Biochemist: Which surface of indolepyruvate oxidoreductase subunit IorB does this nanobody cover?

The target sequence: MEKLNIMIVGVGGQGTLLASRVLGNVAMKMDYDVKVSEVHGMAQRGGSVVTYVKLGDKVYSPIIEKGEADIIIAFEKLEALRWIEYLKEDGTLILNDQRIDPMPVITGKAKYPENIVKKIKNNYKNVISIDALQIAKECGNIKAVNTVLLGILAKSTSIGKEVWLESLKENVPAKALDVNLKAFEAGYSA

The starting nanobody: EVKLVESGGGLVQPGGSLRLSCAASGGTSDVRLDGWYRQTPGKQRDLVADILSERLIDYGDSVKGRFTISRDNTKNTVYLQMNSLKPEDTAVYYCAREDISLDPPKYDVSSYWGQGTQVTVSS

Structure prediction before any mutation:
Amino acid sequence: MEKLNIMIVGVGGQGTLLASRVLGNVAMKMDYDVKVSEVHGMAQRGGSVVTYVKLGDKVYSPIIEKGEADIIIAFEKLEALRWIEYLKEDGTLILNDQRIDPMPVITGKAKYPENIVKKIKNNYKNVISIDALQIAKECGNIKAVNTVLLGILAKSTSIGKEVWLESLKENVPAKALDVNLKAFEAGYSA
Amino acid sequence: EVKLVESGGGLVQPGGSLRLSCAASGGTSDVRLDGWYRQTPGKQRDLVADILSERLIDYGDSVKGRFTISRDNTKNTVYLQMNSLKPEDTAVYYCAREDISLDPPKYDVSSYWGQGTQVTVSS
Repeated sequence: MEKLNIMIVGVGGQGTLLASRVLGNVAMKMDYDVKVSEVHGMAQRGGSVVTYVKLGDKVYSPIIEKGEADIIIAFEKLEALRWIEYLKEDGTLILNDQRIDPMPVITGKAKYPENIVKKIKNNYKNVISIDALQIAKECGNIKAVNTVLLGILAKSTSIGKEVWLESLKENVPAKALDVNLKAFEAGYSA
Repeated sequence: EVKLVESGGGLVQPGGSLRLSCAASGGTSDVRLDGWYRQTPGKQRDLVADILSERLIDYGDSVKGRFTISRDNTKNTVYLQMNSLKPEDTAVYYCAREDISLDPPKYDVSSYWGQGTQVTVSS
């Protein structure tokens, strides 16, 4: 059983909390020791959200430091850039190619950094970049972005697919299950 | 507050070299994207190069291979080494910084600009 340090980063309202809950439940089903530490802004919308998920035989600290993340799941491009230095040199970035402008950019007081995906891909070797919003739309619900990304995460780990599917069933409403199963499969097969 | 001051512009012959410097003062930030932009009259500012870390550097297509961006964190200074200069490199060059905070309570970015330095490449 290996130690795995996972960061989930995004903007409030993107479903990062569901993703972290499913991942934590998966760790528990595998009888891993797990620590989850979440920091989010007061604003319901436009706030930055970062979640540290550490799992393995024994977890001694809830914090992931620079260069310690095995996997970063970034729901938004600026958030990917914000946290990229936390990724191990050989770590994997799962990047949703989506732009959500912060308020200073919306009001014209700041600019959104250019070429984020290009810069990261030119300098990091394990980058999975996907338009998860478009995939979620094709699955029937734009709110399933988080589940597309969970499918990619599941493929990127040694944890069996069925464990992820069981956790997903337990954490999504029954009426949304079919769409989320499609979204998970689309991410897993990406 | 971040204050950016460019230096090193001037007149140079085609094929020549210049080194631009951008001295920064004030402000602290966990993540800094430092860059150079250029503007000719009547056009938008174009990205020339930017740097977030030694592993995260980008160049505009027209300057790749000729220009090199670097950063000295002990001097809080960003450099642009410009080699093999061409007349089409003539522009006002601006340094810029995007501060990207690791303080999660707000999703934010702050942008700062220098006042610009003229580079003229002419016979």

Structural biologist: Mainly two helices and nearby loops. Numbering each chain sequentially, CDR2 lies against target E85 and K119, while CDR3 stretches from target V39 past R82 to K111. All structures and effects here come from computation, without experimental testing.

Biochemist: What does K106Q do in the binder's CDR3?

Structural biologist: Predicted affinity is essentially unchanged. The lysine only grazes target S48 and glutamine finds no lasting partner, so this side chain seems to contribute little. The start remains our reference, the best design so far.

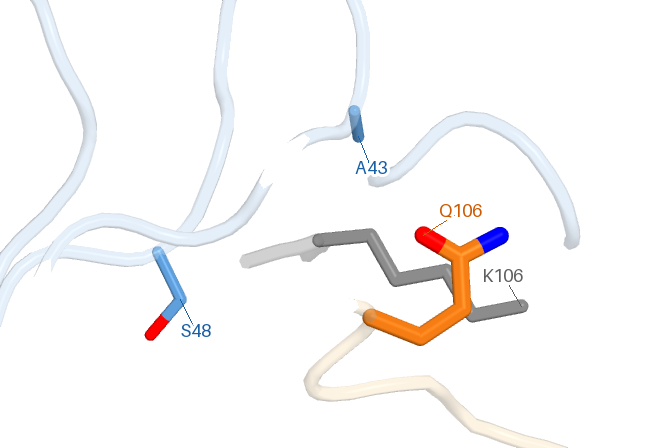
K106Q, with the old side chain gray, the new one orange and target A43 and S48 blue. Only one of the repeated predictions is pictured each time, with dashes for its possible hydrogen bonds; the text goes by what most predictions agree on, which may be fewer bonds.

Biochemist: And S111L, further along CDR3?

Structural biologist: Predicted affinity decreases sharply. Serine rests against target A110 and hydrogen-bonds to the K111 backbone. Leucine touches both residues but has no hydroxyl to make that bond, a likely reason for the loss. Serine stays.

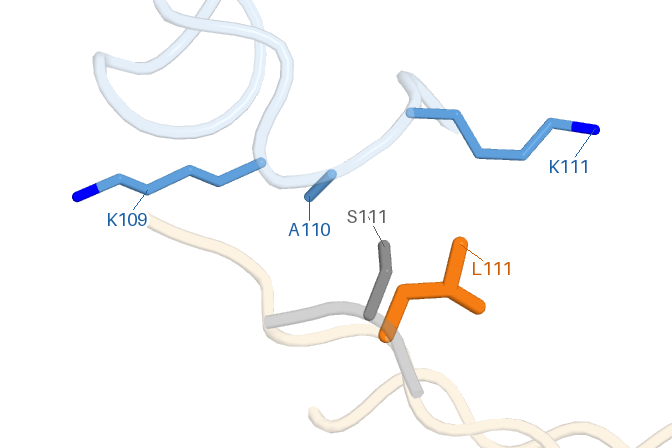
S111L beside target K109, A110 and K111.

Biochemist: What about P105S in the same loop?

Structural biologist: It increases predicted affinity and becomes the reference. Proline sits against target G41, whereas serine only brushes G41 and M42. Binder P104 gains contact with target S48, and binder I100 loses target L78. The loop may settle differently, but the contacts give no clear explanation.

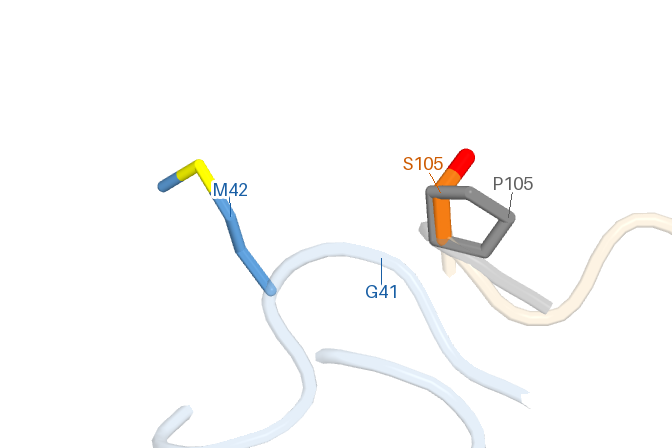
P105S near target G41 and M42.

Biochemist: How does the CDR3 mutation D108P fare?

Structural biologist: Predicted affinity decreases, so aspartate stays. Proline meets target L78, R82 and P102, but this position's backbone hydrogen bond to R82 disappears, as does one between binder P104 and target S48. The rigid ring probably distorts the loop, even though binder D103 picks up a bond to R82.

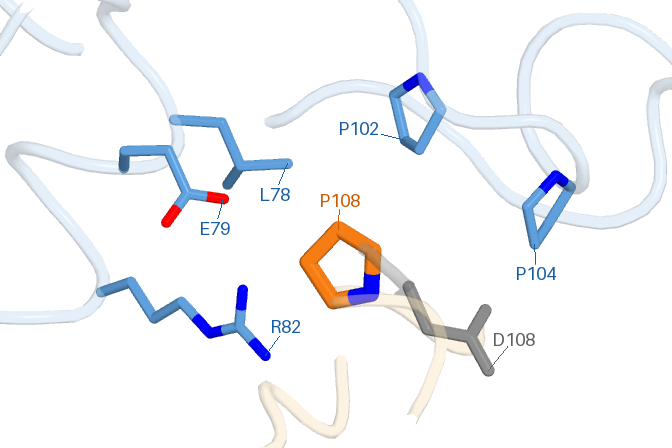
D108P among target L78, E79, R82, P102 and P104.

Biochemist: What happens with V31W in CDR1?

Structural biologist: There is a large decrease in predicted affinity, and valine is retained. Valine hardly reaches target R82 and E85, while tryptophan presses against both and hydrogen-bonds to the L81 and R82 backbones. Those gains don't explain the result; perhaps the bulky ring is costly to accommodate.

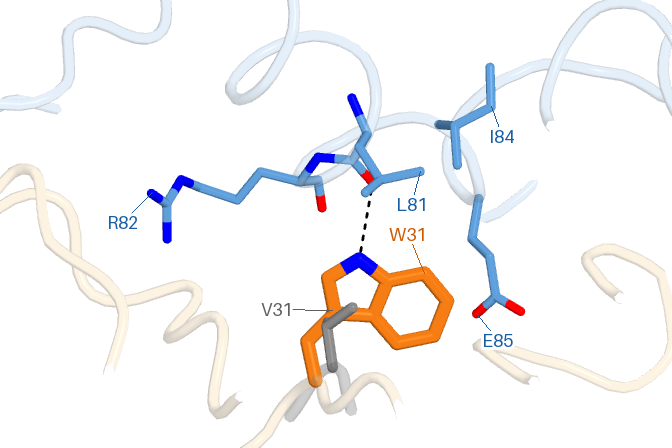
V31W beside target L81, R82, I84 and E85.

Biochemist: And E98W, early in CDR3?

Structural biologist: Predicted affinity increases, making this variant the reference. Glutamate forms a salt bridge with target K111; tryptophan instead hydrogen-bonds to its backbone and lies against target P113. Binder L33 loses P113 and binder Y37 loses K111, but covering the proline with a nonpolar side chain plausibly outweighs that.

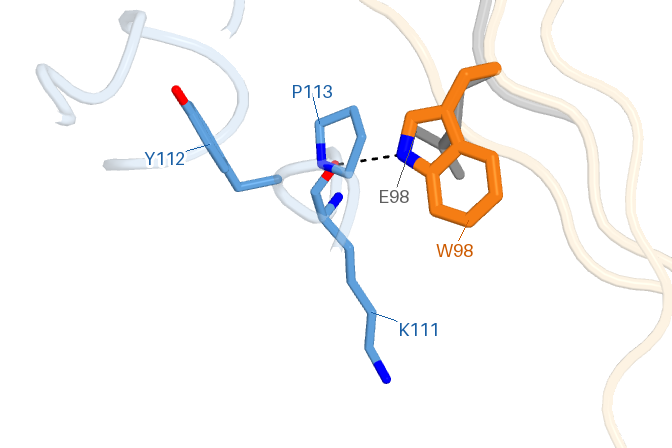
E98W with target K111, Y112 and P113.

Biochemist: What does S53R do in CDR2?

Structural biologist: It decreases predicted affinity and is dropped. Arginine keeps serine's contact with target E85 and adds a salt bridge, but brings positive charge near target K66. Binder R55 also trades its hold on the target's E89 backbone and Y124 for an E89 salt bridge. Either the repulsion or that rearrangement could be responsible.

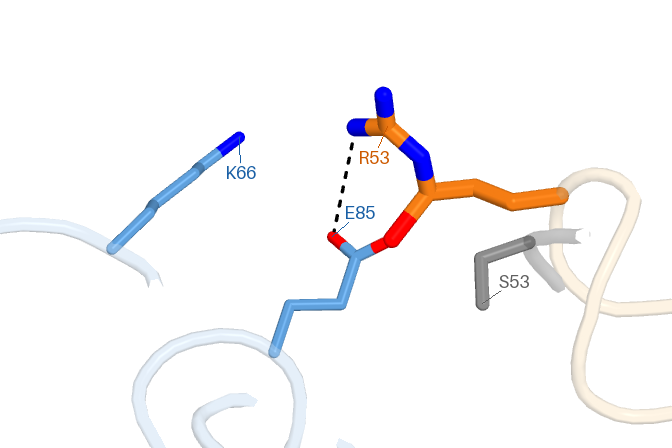
S53R with target K66 and E85.

Biochemist: Back at binder position 98, what about W98I?

Structural biologist: Predicted affinity holds about level, so tryptophan stays. Isoleucine loses the backbone hydrogen bond but contacts target K111 and P113, which binder Y37 and L33 respectively regain. Nonpolar contact with P113, common to both side chains, may matter more than that bond.

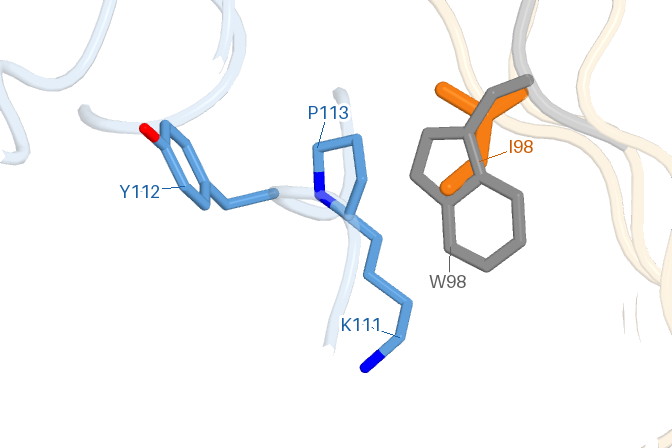
W98I with target K111, Y112 and P113.

Biochemist: And D108H?

Structural biologist: Predicted affinity hardly moves, and the reference stands. Histidine preserves the backbone hydrogen bond to target R82. Together with the proline variant, this suggests that backbone geometry matters more here than negative charge.

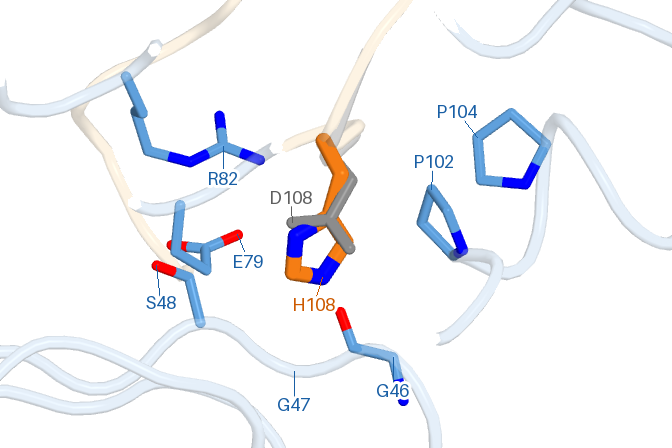
D108H amid target residues including S48, E79, R82 and P104.

Biochemist: What follows from R55G in CDR2?

Structural biologist: A decrease in predicted affinity, so arginine remains. It lies along target E89 and Y124 and hydrogen-bonds to the E89 backbone, whereas glycine merely skims target E85. Binder S53 and L56 lose contacts too. A new salt bridge from binder E54 to target K66 apparently cannot replace the long side chain's support.

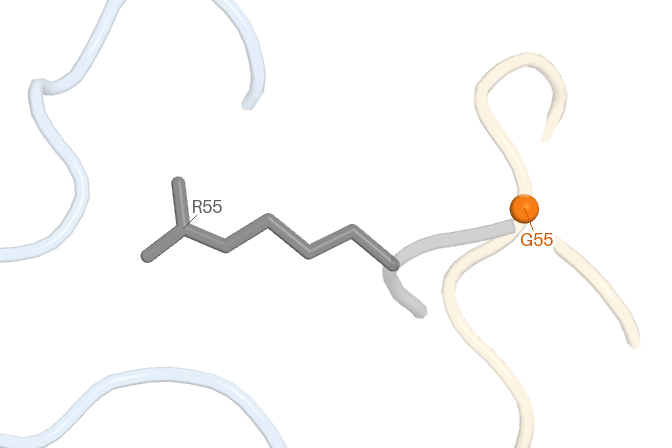
R55G, with the old binder superimposed on the new pose.

Biochemist: How about S110T in CDR3?

Structural biologist: Predicted affinity is much the same, and serine stays. It scarcely meets target A110, and threonine only grazes K109 and A110, so the extra methyl group seems to have little to act on.

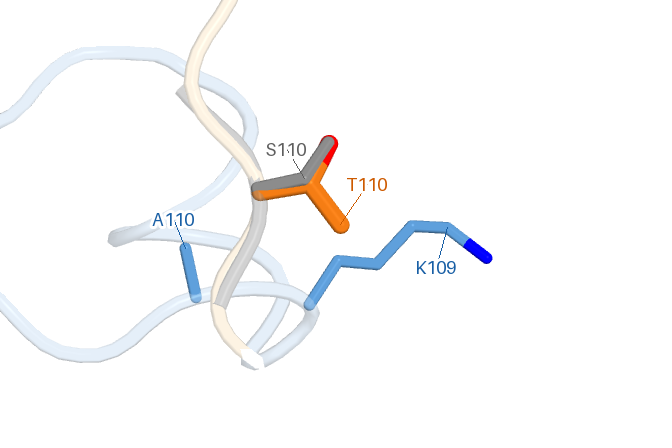
S110T near target K109 and A110.

Biochemist: And next door, S111I?

Structural biologist: This mutation decreases predicted affinity and is set aside. Isoleucine still touches target A110 but loses the hydrogen bond to the K111 backbone, and binder D108 loses its bond to target R82. As with leucine, nonpolar bulk seems a poor substitute for the small hydroxyl.

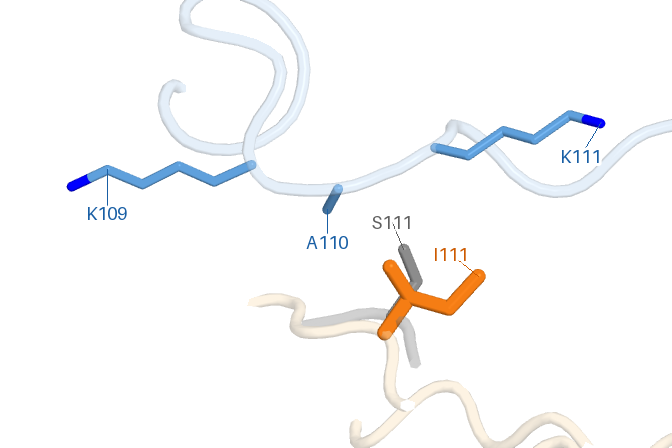
S111I beside target K109, A110 and K111.

Biochemist: What does D58N do in CDR2?

Structural biologist: Predicted affinity increases, and this becomes the reference. Aspartate simply rests against target K119 in the preceding reference. Asparagine keeps that contact and hydrogen-bonds to the K119 backbone and target N122. Its amide can donate hydrogen bonds, unlike a carboxylate, which probably suits this helix end. Nearby, binder R55 gains a bond to the target's K88 backbone, and binder L56 shifts from target I84 and K119 to N123.

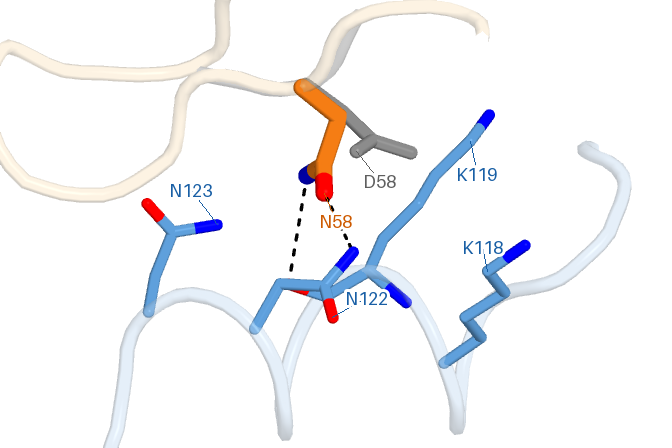
D58N with target K118, K119, N122 and N123.

Biochemist: What about L102A in CDR3?

Structural biologist: There is no clear change in predicted affinity, so leucine stays. It touches target R82 and W83, while alanine keeps only W83. The larger side chain appears dispensable.

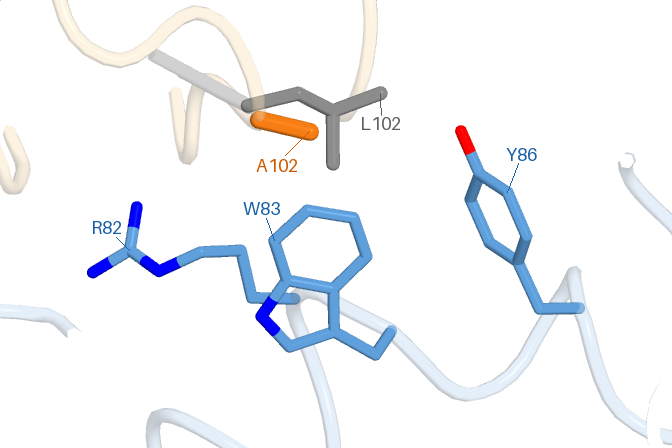
L102A near target R82, W83 and Y86.

Biochemist: And S105P, restoring the starting residue?

Structural biologist: Predicted affinity stays about the same, and serine is kept. Where serine brushes the target, proline contacts M42 and forms a backbone hydrogen bond with it, while binder P104 loses target S48. These changes may cancel, and serine's earlier advantage may depend on the surrounding sequence.

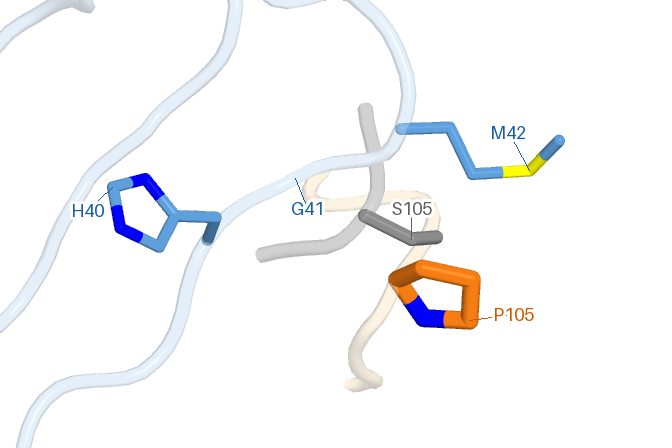
S105P beside target H40, G41 and M42.

Biochemist: Which design ranks best overall?

Structural biologist: The one carrying D58N, E98W and P105S. Its predicted affinity is far above the start's, and its interface is modelled with confidence.

Its sequence: EVKLVESGGGLVQPGGSLRLSCAASGGTSDVRLDGWYRQTPGKQRDLVADILSERLINYGDSVKGRFTISRDNTKNTVYLQMNSLKPEDTAVYYCARWDISLDPSKYDVSSYWGQGTQVTVSS

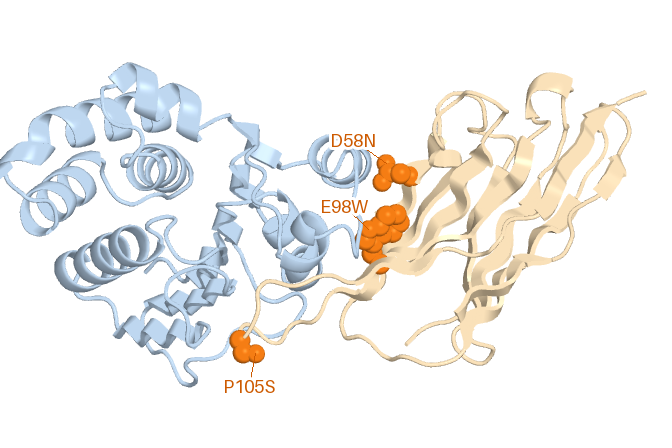
The final complex, with the target pale blue, the binder pale orange and side chains that differ from the start as orange spheres.

Biochemist: So what does this target want from a binder?

Structural biologist: The predictions favor an amide at binder position 58 for target K119 and N122, arginine at 55 against target E89 and Y124, tryptophan or isoleucine at 98 over target P113, and serine at 111 bonding to the target's K111 backbone. Binder Y107 is also extensively engaged, around target E76 and L78, though no variant probes it.

Binder positions 102, 106 and 110 tolerate the mutations tried, 108 accepts histidine, and serine's benefit at 105 appears conditional. The predictions argue against bulky nonpolar residues at 111, tryptophan at 31, proline at 108, glycine at 55 and arginine at 53, close to target K66.